# Shaping a minibinder against an Fe-S metabolism associated protein

A phenylalanine juts from a helix of the target, an Fe-S metabolism associated domain-containing protein. Beside it lie a methionine and another phenylalanine, forming a greasy patch bordered by acidic residues and arginines. Every structure here, and every verdict on whether binding rises, falls or holds, comes from computation rather than measurement.

Target sequence: MISEALQDIIQELAEIEDRMERFEFIFDLADDVPELPLEAWSDDNRVKGCQSQAHLEVSLENNRVLLRGGADARLVQGLMGLLALGMHDQPLAVARAMTVDHIKEAGVLNSLTPSRSNGVRTMFDMITQRLEAMSDGE

Starting binder, 64 residues: MSELVERFRRRLRRPLIEEEFRRHPPLMIEDFTGFIDDFEDPEDRREAFEILVAMLRAIGVPVQ

The predicted pose of the binder on its target:
Amino acid sequence: MISEALQDIIQELAEIEDRMERFEFIFDLADDVPELPLEAWSDDNRVKGCQSQAHLEVSLENNRVLLRGGADARLVQGLMGLLALGMHDQPLAVARAMTVDHIKEAGVLNSLTPSRSNGVRTMFDMITQRLEAMSDGE
Amino acid sequence: MSELVERFRRRLRRPLIEEEFRRHPPLMIEDFTGFIDDFEDPEDRREAFEILVAMLRAIGVPVQ
Repeated sequence: MISEALQDIIQELAEIEDRMERFEFIFDLADDVPELPLEAWSDDNRVKGCQSQAHLEVSLENNRVLLRGGADARLVQGLMGLLALGMHDQPLAVARAMTVDHIKEAGVLNSLTPSRSNGVRTMFDMITQRLEAMSDGE
Repeated sequence: MSELVERFRRRLRRPLIEEEFRRHPPLMIEDFTGFIDDFEDPEDRREAFEILVAMLRAIGVPVQ
């Protein structure tokens, strides 16, 4: 199943009725993803198709997923934090249990503008594609 | 001024929110105008919009 941290955050976000309050909650998740320092930003780790400049590093160590994220927008860093709660320092099977439907359940896509919603989906797809390539490569 | 507008004002003045407006004005303006559109009372929407414009001017973000 998905991580306990992500389950808890989905429940907390679902209890927030006010869109601005949900936005601020996500905004404050920025510290839940390890920072990818600016000197490590490269074209290889850039999230393609995101309006903000966003960079994600994905690795797999001892069957655990490790994420580092850096963005020029704090809300984007907060969305990386949400993804990190589900995937960072989790067993691969737990990280891969996270789906777009969990992001919808948290109310994230419905609380954000289309531009912001596209950004989180693009980041999720990049992480998922990287993990799939790593597991297939054995 | 209603409690909804007063709450909007306080949230708009958080330092991290102000800094984000300086870094990414169009996307943040889009976000917050969306929140303003959620107010049911037209007077609340008008007051919240005036507060947003005043904050943008105060922090040096161009207002068109």

The binder's first three helices face the patch around target Phe23. All substitutions are in the binder, and each design is built on and compared with the current lead, initially the starting sequence.

## Design 1

How does a variant with arginine 14 to histidine, leucine 16 to glutamine and phenylalanine 35 to valine fare?

Prediction: It fares worse, with no reliable placement on the target. In the current lead, Arg14 forms salt bridges with target Glu24 and Asp28, Leu16 rests against target Arg74, and Phe35 covers target Arg19, Met20 and Phe23. Losing charge or nonpolar surface could each be responsible.

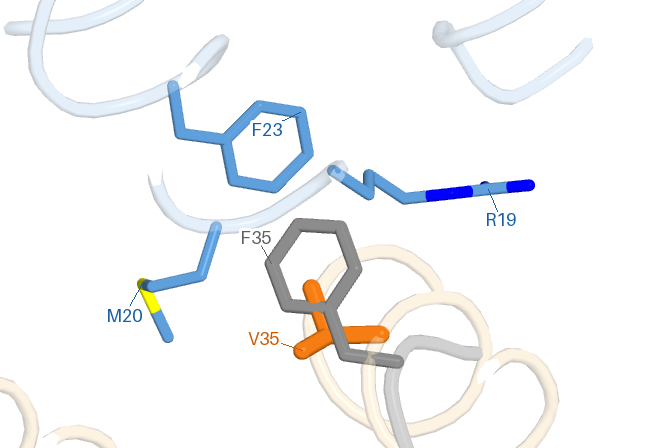
Phenylalanine 35 to valine near target Arg19, Met20 and Phe23, with the old side chain gray, the new one orange and target residues blue. Each close-up shows one of several predicted models, with close polar atoms joined by dashes; a bond that most other predictions lack is treated as absent in the text.

## Design 2

What does arginine 23 to lysine do to affinity?

Prediction: Nothing discernible. Arg23 only grazes target Asp72, while lysine keeps the positive charge and hydrogen-bonds to that residue's backbone. The bond brings no evident gain, and the current lead stays.

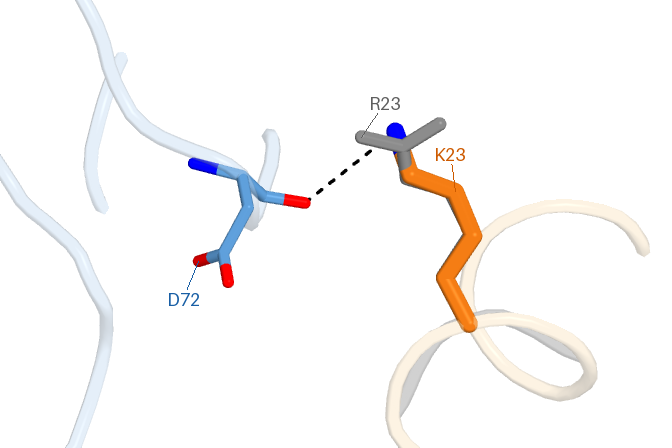
Arginine 23 to lysine beside target Asp72.

## Design 3

Are histidine 24 to glutamate, aspartate 31 to tyrosine and phenylalanine 32 to tryptophan tolerated together?

Prediction: No, affinity falls, and the binding geometry is uncertain. His24 normally sits against target Asp72 and Ala73, hydrogen-bonding to the Asp72 backbone, so glutamate may be repelled. Asp31 and Phe32 both touch target Phe23, where larger rings may crowd, and tyrosine cannot replace Asp31's salt bridge to target Arg116.

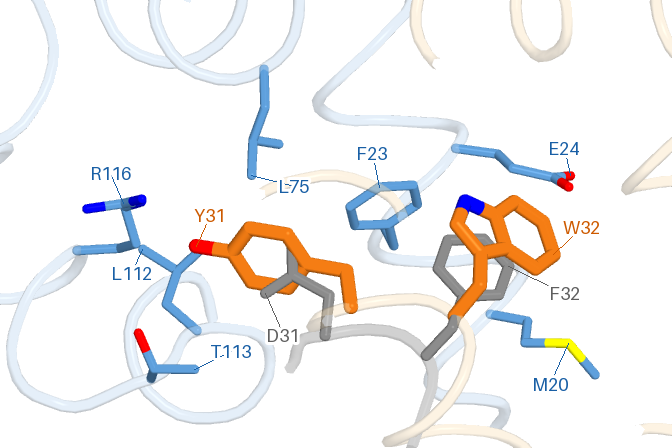
Aspartate 31 to tyrosine and phenylalanine 32 to tryptophan near target Phe23 and Arg116.

## Design 4

Do arginine 14 to glutamine, methionine 28 to phenylalanine and aspartate 31 to tyrosine make a stronger binder?

Prediction: No, a weaker one, with no dependable docked structure. The charges that pair with target Glu24, Asp28 and Arg116 disappear, and a rigid ring replaces Met28, which brushes target Phe23 and Arg116. Any of these could hurt.

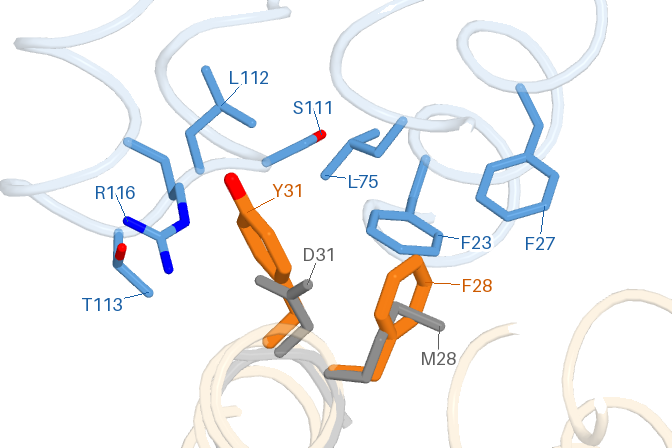
Aspartate 31 to tyrosine and methionine 28 to phenylalanine near target Phe23, Phe27 and Arg116.

## Design 5

How does the binder fare with aspartate 31 to glutamine and phenylalanine 35 to tyrosine?

Prediction: Worse. Both new side chains keep the old packing and hydrogen-bond to the backbone of target Ser111, but the salt bridge to target Arg116 goes. The new bonds may not repay that loss or the cost of burying polar groups.

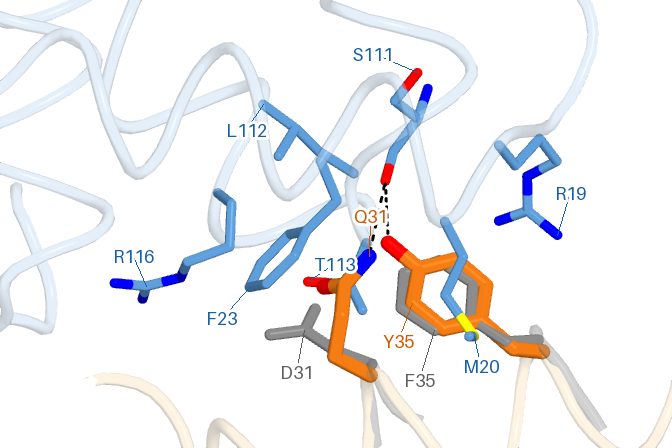
Aspartate 31 to glutamine and phenylalanine 35 to tyrosine near target Phe23, Ser111 and Arg116.

## Design 6

What is the effect of arginine 23 to lysine with leucine 27 to glutamate?

Prediction: Affinity increases, and this becomes the current lead. Lys23 just skims target Asp72 and was neutral alone, which points to Glu27. It touches target Arg116 less than leucine did, so direct contacts do not explain the gain, though a negative charge near arginine may help.

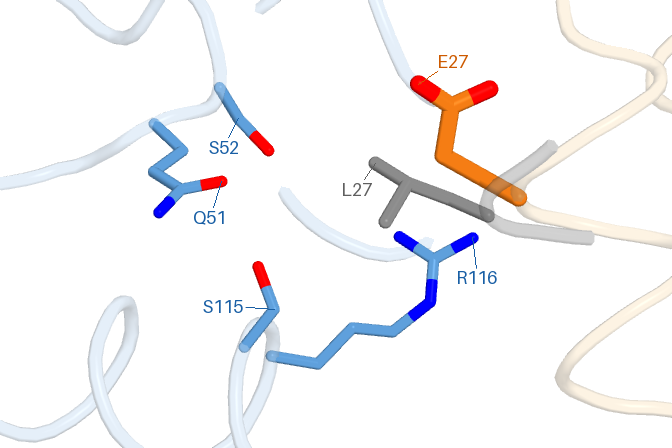
Leucine 27 to glutamate near target Ser115 and Arg116.

## Design 7

Can the binder take arginine 11 to lysine, glutamate 20 to isoleucine and lysine 23 to leucine without losing affinity?

Prediction: No, the loss is large, and no trustworthy arrangement emerges. In the current lead, Arg11 pairs with target Asp18, Glu21 and Glu24, while Lys23 is peripheral. Glu20 lies against target Phe27, Ala73 and Arg74 and hydrogen-bonds to the Arg74 backbone, which isoleucine's side chain cannot do.

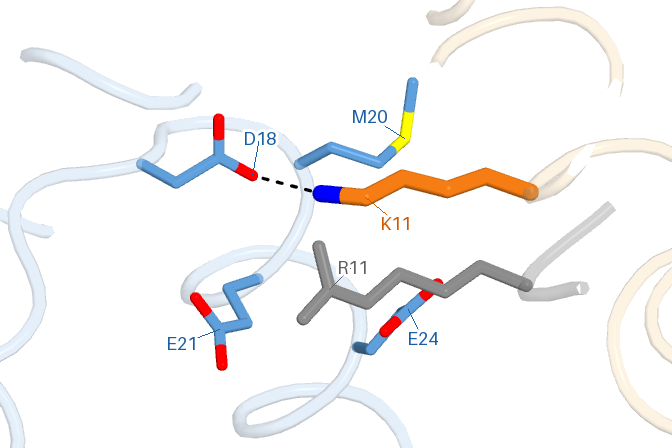
Arginine 11 to lysine near target Asp18, Met20, Glu21 and Glu24.

## Design 8

Is a variant with glutamate 20 to leucine and phenylalanine 35 to glutamine a stronger binder?

Prediction: No, far weaker, and its position on the target is unresolved. Leucine cannot make Glu20's bond to the target Arg74 backbone, and glutamine offers a polar amide where a ring covered target Met20 and Phe23. Either may be costly.

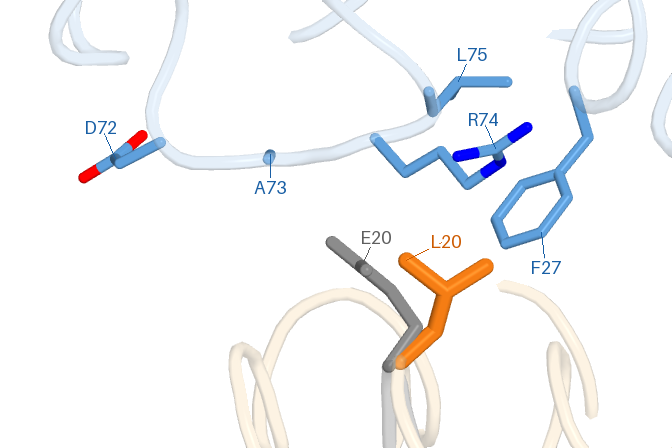
Glutamate 20 to leucine near target Phe27, Ala73 and Arg74, with the variant laid onto the earlier design's pose.

## Design 9

How do glutamate 30 to aspartate and aspartate 38 to asparagine compare with the current lead?

Prediction: About equally, so neither is kept. The shorter Asp30 nearly loses touch with target Thr113, and Asn38 stays against target Arg19 without the salt bridge. Both interactions appear dispensable, perhaps because they are exposed to water.

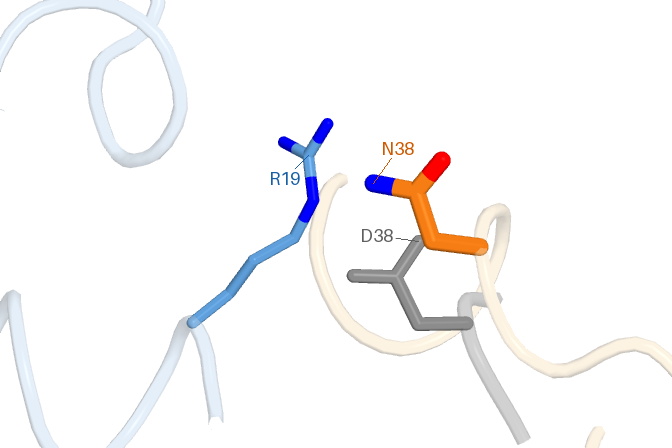
Aspartate 38 to asparagine beside target Arg19.

## Design 10

How does arginine 7 to lysine affect affinity?

Prediction: Not noticeably, and it is not adopted. Arg7, on the first helix, has no lasting contact with the target, and lysine merely brushes target Glu21.

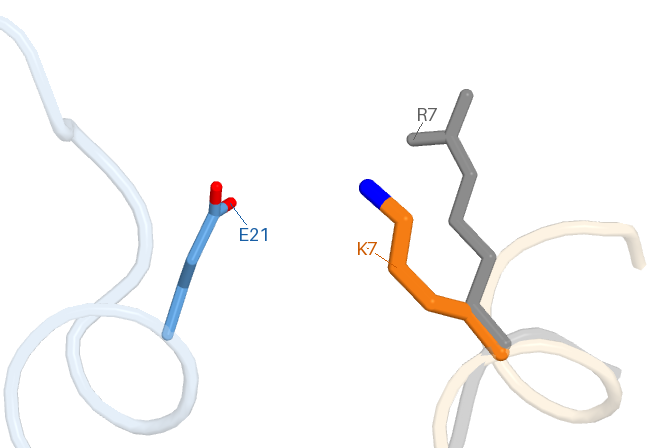
Arginine 7 to lysine near target Glu21.

## Design 11

Are glutamate 20 to asparagine, lysine 23 to asparagine and aspartate 38 to serine tolerated?

Prediction: No, affinity drops sharply and the binder shifts. Asn20 hardly reaches target Arg74, Asn23 makes no lasting contact, and Ser38 trades the salt bridge to target Arg19 for a hydrogen bond. Binder Arg7 gains target Asp18, but Arg14, Ile17 and His24 lose their respective links to target Asp28, Phe27 and the Asp72 backbone. Glu20's reach may help hold the second helix in place.

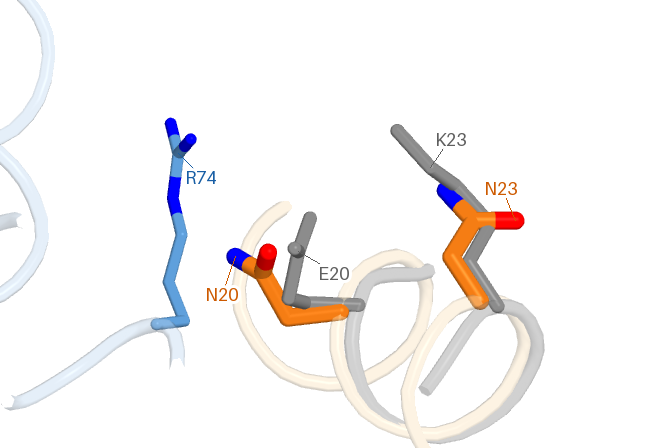
Glutamate 20 and lysine 23 to asparagine near target Arg74, with the old binder laid onto the new pose.

## Design 12

Do phenylalanine 32 to methionine and aspartate 38 to glutamate strengthen binding?

Prediction: No, they weaken it. Met32 still meets target Met20 and Phe23, though perhaps less snugly than a ring. Glu38 keeps the salt bridge to target Arg19 but not the packing. Elsewhere, binder Arg14 releases target Asp28, while Arg7 gains target Asp18 and Leu16 gains target Arg74.

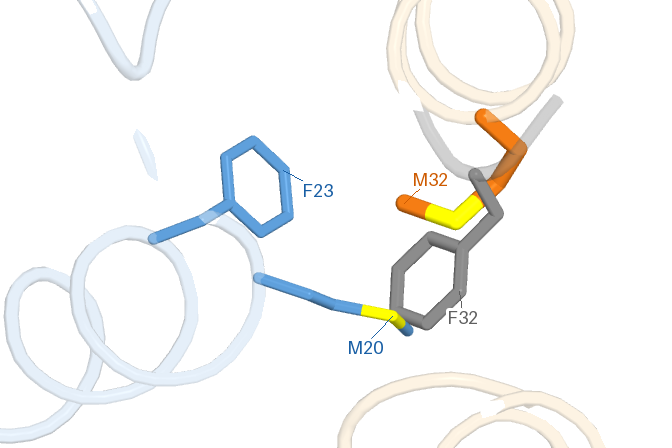
Phenylalanine 32 to methionine beside target Met20 and Phe23.

## Design 13

How does arginine 11 to serine fare?

Prediction: Far better, making it the current lead. Serine gives up the salt bridges to target Asp18, Glu21 and Glu24, but still touches target Met20 and hydrogen-bonds to Glu24. Binder Arg7 now settles against target Met20 and pairs with Glu21. The long Arg11 may have obstructed a closer fit despite its well-matched charge.

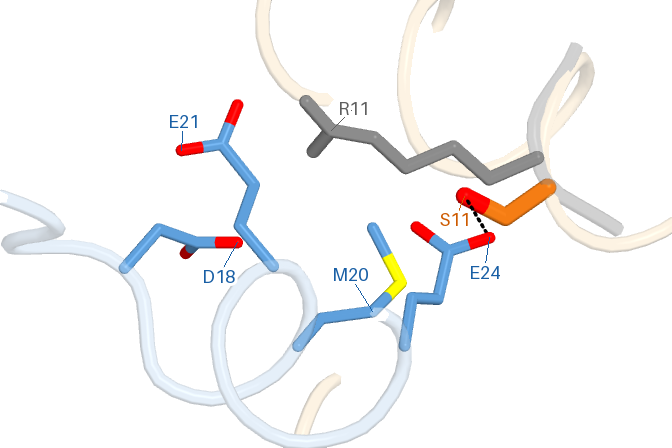
Arginine 11 to serine near target Asp18, Met20, Glu21 and Glu24.

## Design 14

What do arginine 7 to lysine, isoleucine 17 to methionine and alanine 58 to serine do to affinity?

Prediction: They raise it, and all pass into the current lead. Lys7 preserves the contacts with target Met20 and Glu21, Met17 rests on target Phe27 as isoleucine did, and position 58 stays clear of the target. These unchanged contacts neither explain the gain nor single out a substitution.

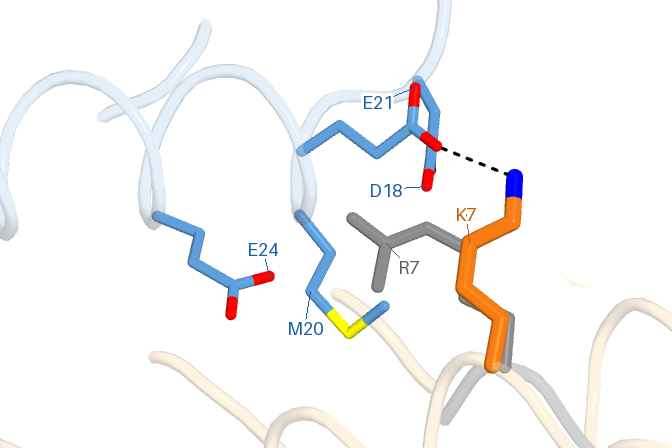
Arginine 7 to lysine near target Met20 and Glu21.

## Design 15

Are phenylalanine 39 to isoleucine and valine 53 to isoleucine tolerated?

Prediction: Yes, with affinity essentially unchanged, and the current lead stands. Position 39, in a loop, and position 53, on the fourth helix, remain nonpolar and have no sustained target contact before or after.

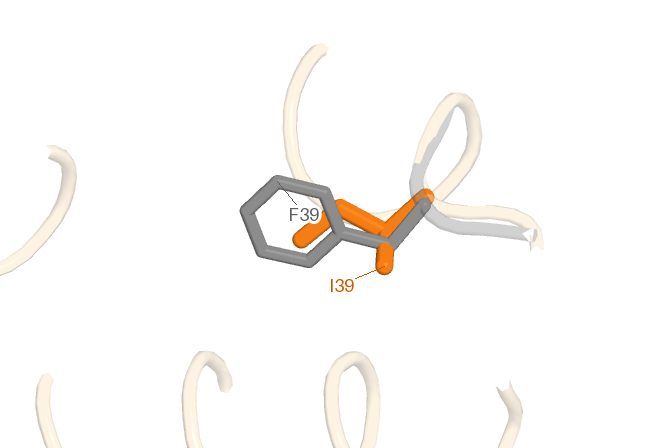
Phenylalanine 39 to isoleucine, with no target residue close enough to draw.

## Design 16

Is binding stronger with serine 11 to leucine, arginine 14 to alanine and methionine 28 to leucine?

Prediction: No, weaker. Leu11 adds packing against target Phe23 and Glu24, but Ala14 abandons target Glu24 and Asp28, and Leu28 loosens the contact with Phe23. Binder Glu27 gains bonds to target Ser115 and Arg116, and Phe39 replaces Phe32 against target Met20. The lost Arg14 salt bridges may outweigh these additions.

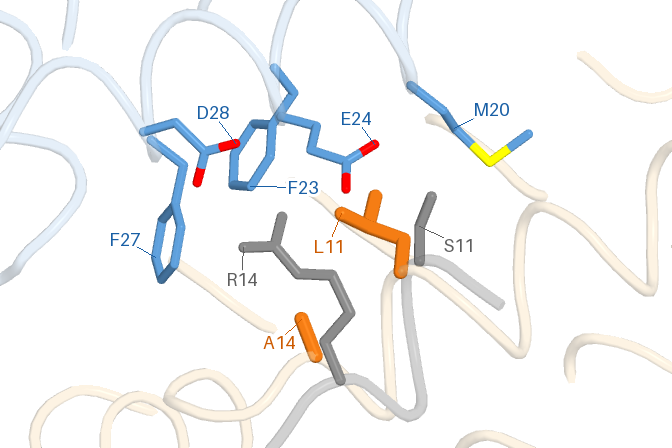
Serine 11 to leucine and arginine 14 to alanine near target Phe23, Glu24 and Asp28.

## Design 17

How does the binder fare with methionine 17 to tryptophan, glutamate 27 to aspartate and methionine 28 to threonine?

Prediction: Far worse, without a credible bound arrangement. Tryptophan may be too bulky where Met17 meets target Phe27, and threonine too short to replace Met28 against target Phe23. Aspartate shortens a side chain that only grazed target Arg116.

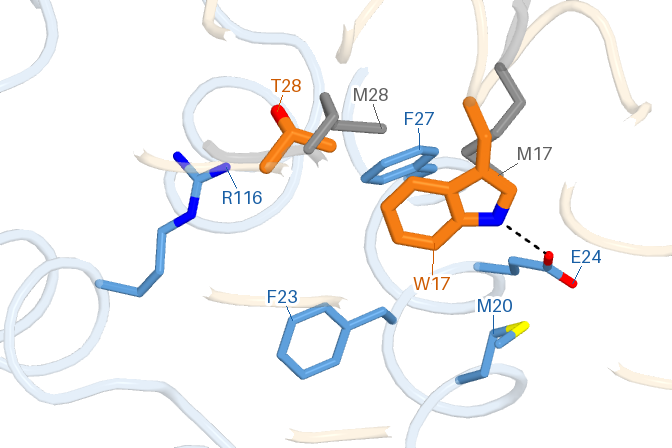
Methionine 17 to tryptophan and methionine 28 to threonine near target Phe23 and Phe27.

## Design 18

What is the effect of glutamate 30 to aspartate, glycine 34 to alanine and phenylalanine 35 to threonine?

Prediction: Affinity decreases greatly. Asp30 slips from target Thr113, as it did harmlessly in design 9, and Ala34 brushes target Arg19 just as glycine does. Thr35 still meets target Arg19 and Met20 but no longer Phe23, making the missing ring the likeliest cause.

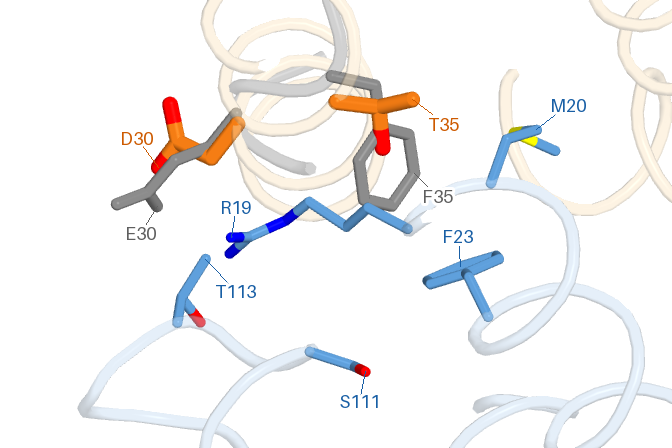
Phenylalanine 35 to threonine and glutamate 30 to aspartate near target Met20, Phe23 and Thr113.

## Design 19

Is serine 11 to proline tolerated?

Prediction: Yes, affinity holds, though proline is not carried forward. It keeps the contact with target Met20, while the hydrogen bond to target Glu24 and binder Phe8's contact with Met20 disappear. Compactness at position 11 seems to matter more than the hydroxyl.

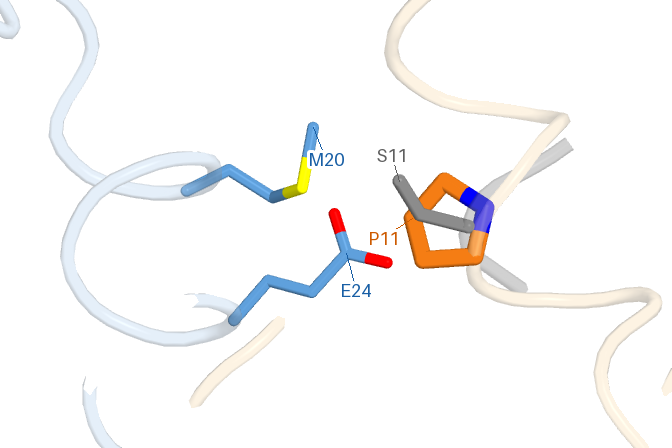
Serine 11 to proline near target Met20 and Glu24.

## What the target favors

The best binder is design 14, carrying Lys7, Ser11, Met17, Lys23, Glu27 and Ser58. It is predicted to bind far better than the start, with a confidently modelled interface.

Final sequence: MSELVEKFRRSLRRPLMEEEFRKHPPEMIEDFTGFIDDFEDPEDRREAFEILVAMLRSIGVPVQ

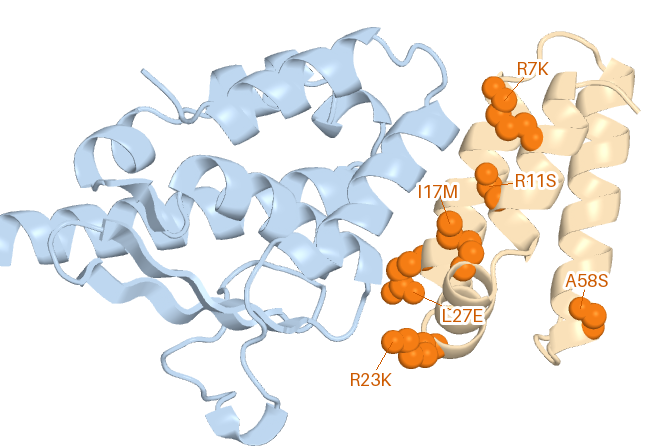
The final complex, with the target pale blue, the binder pale orange and side chains that differ from the start as orange spheres.

The predictions favor nonpolar cover for the target's greasy patch: binder Phe32 and Phe35 over target Met20 and Phe23, supported by Phe8 and Met28, with Leu16 and Met17 against target Phe27. Position 11 does best with a compact side chain, leaving a positive residue at 7 to meet target Glu21.

Around the patch, they favor keeping binder Arg14 for target Glu24 and Asp28, Glu20 for the target Arg74 backbone, His24 for the target Asp72 backbone, and Asp31 for target Arg116, with Glu27 nearby. Most of these preferences are inferred from grouped substitutions. Positions 23, 30 and 38 accept some conservative changes.

The models argue against replacing Glu20 or Phe35, removing the charge at 14 or 31, and adding larger rings at 17, 28, 31 or 32. Extra hydrogen bonds and salt bridges do not by themselves improve predicted binding to this target.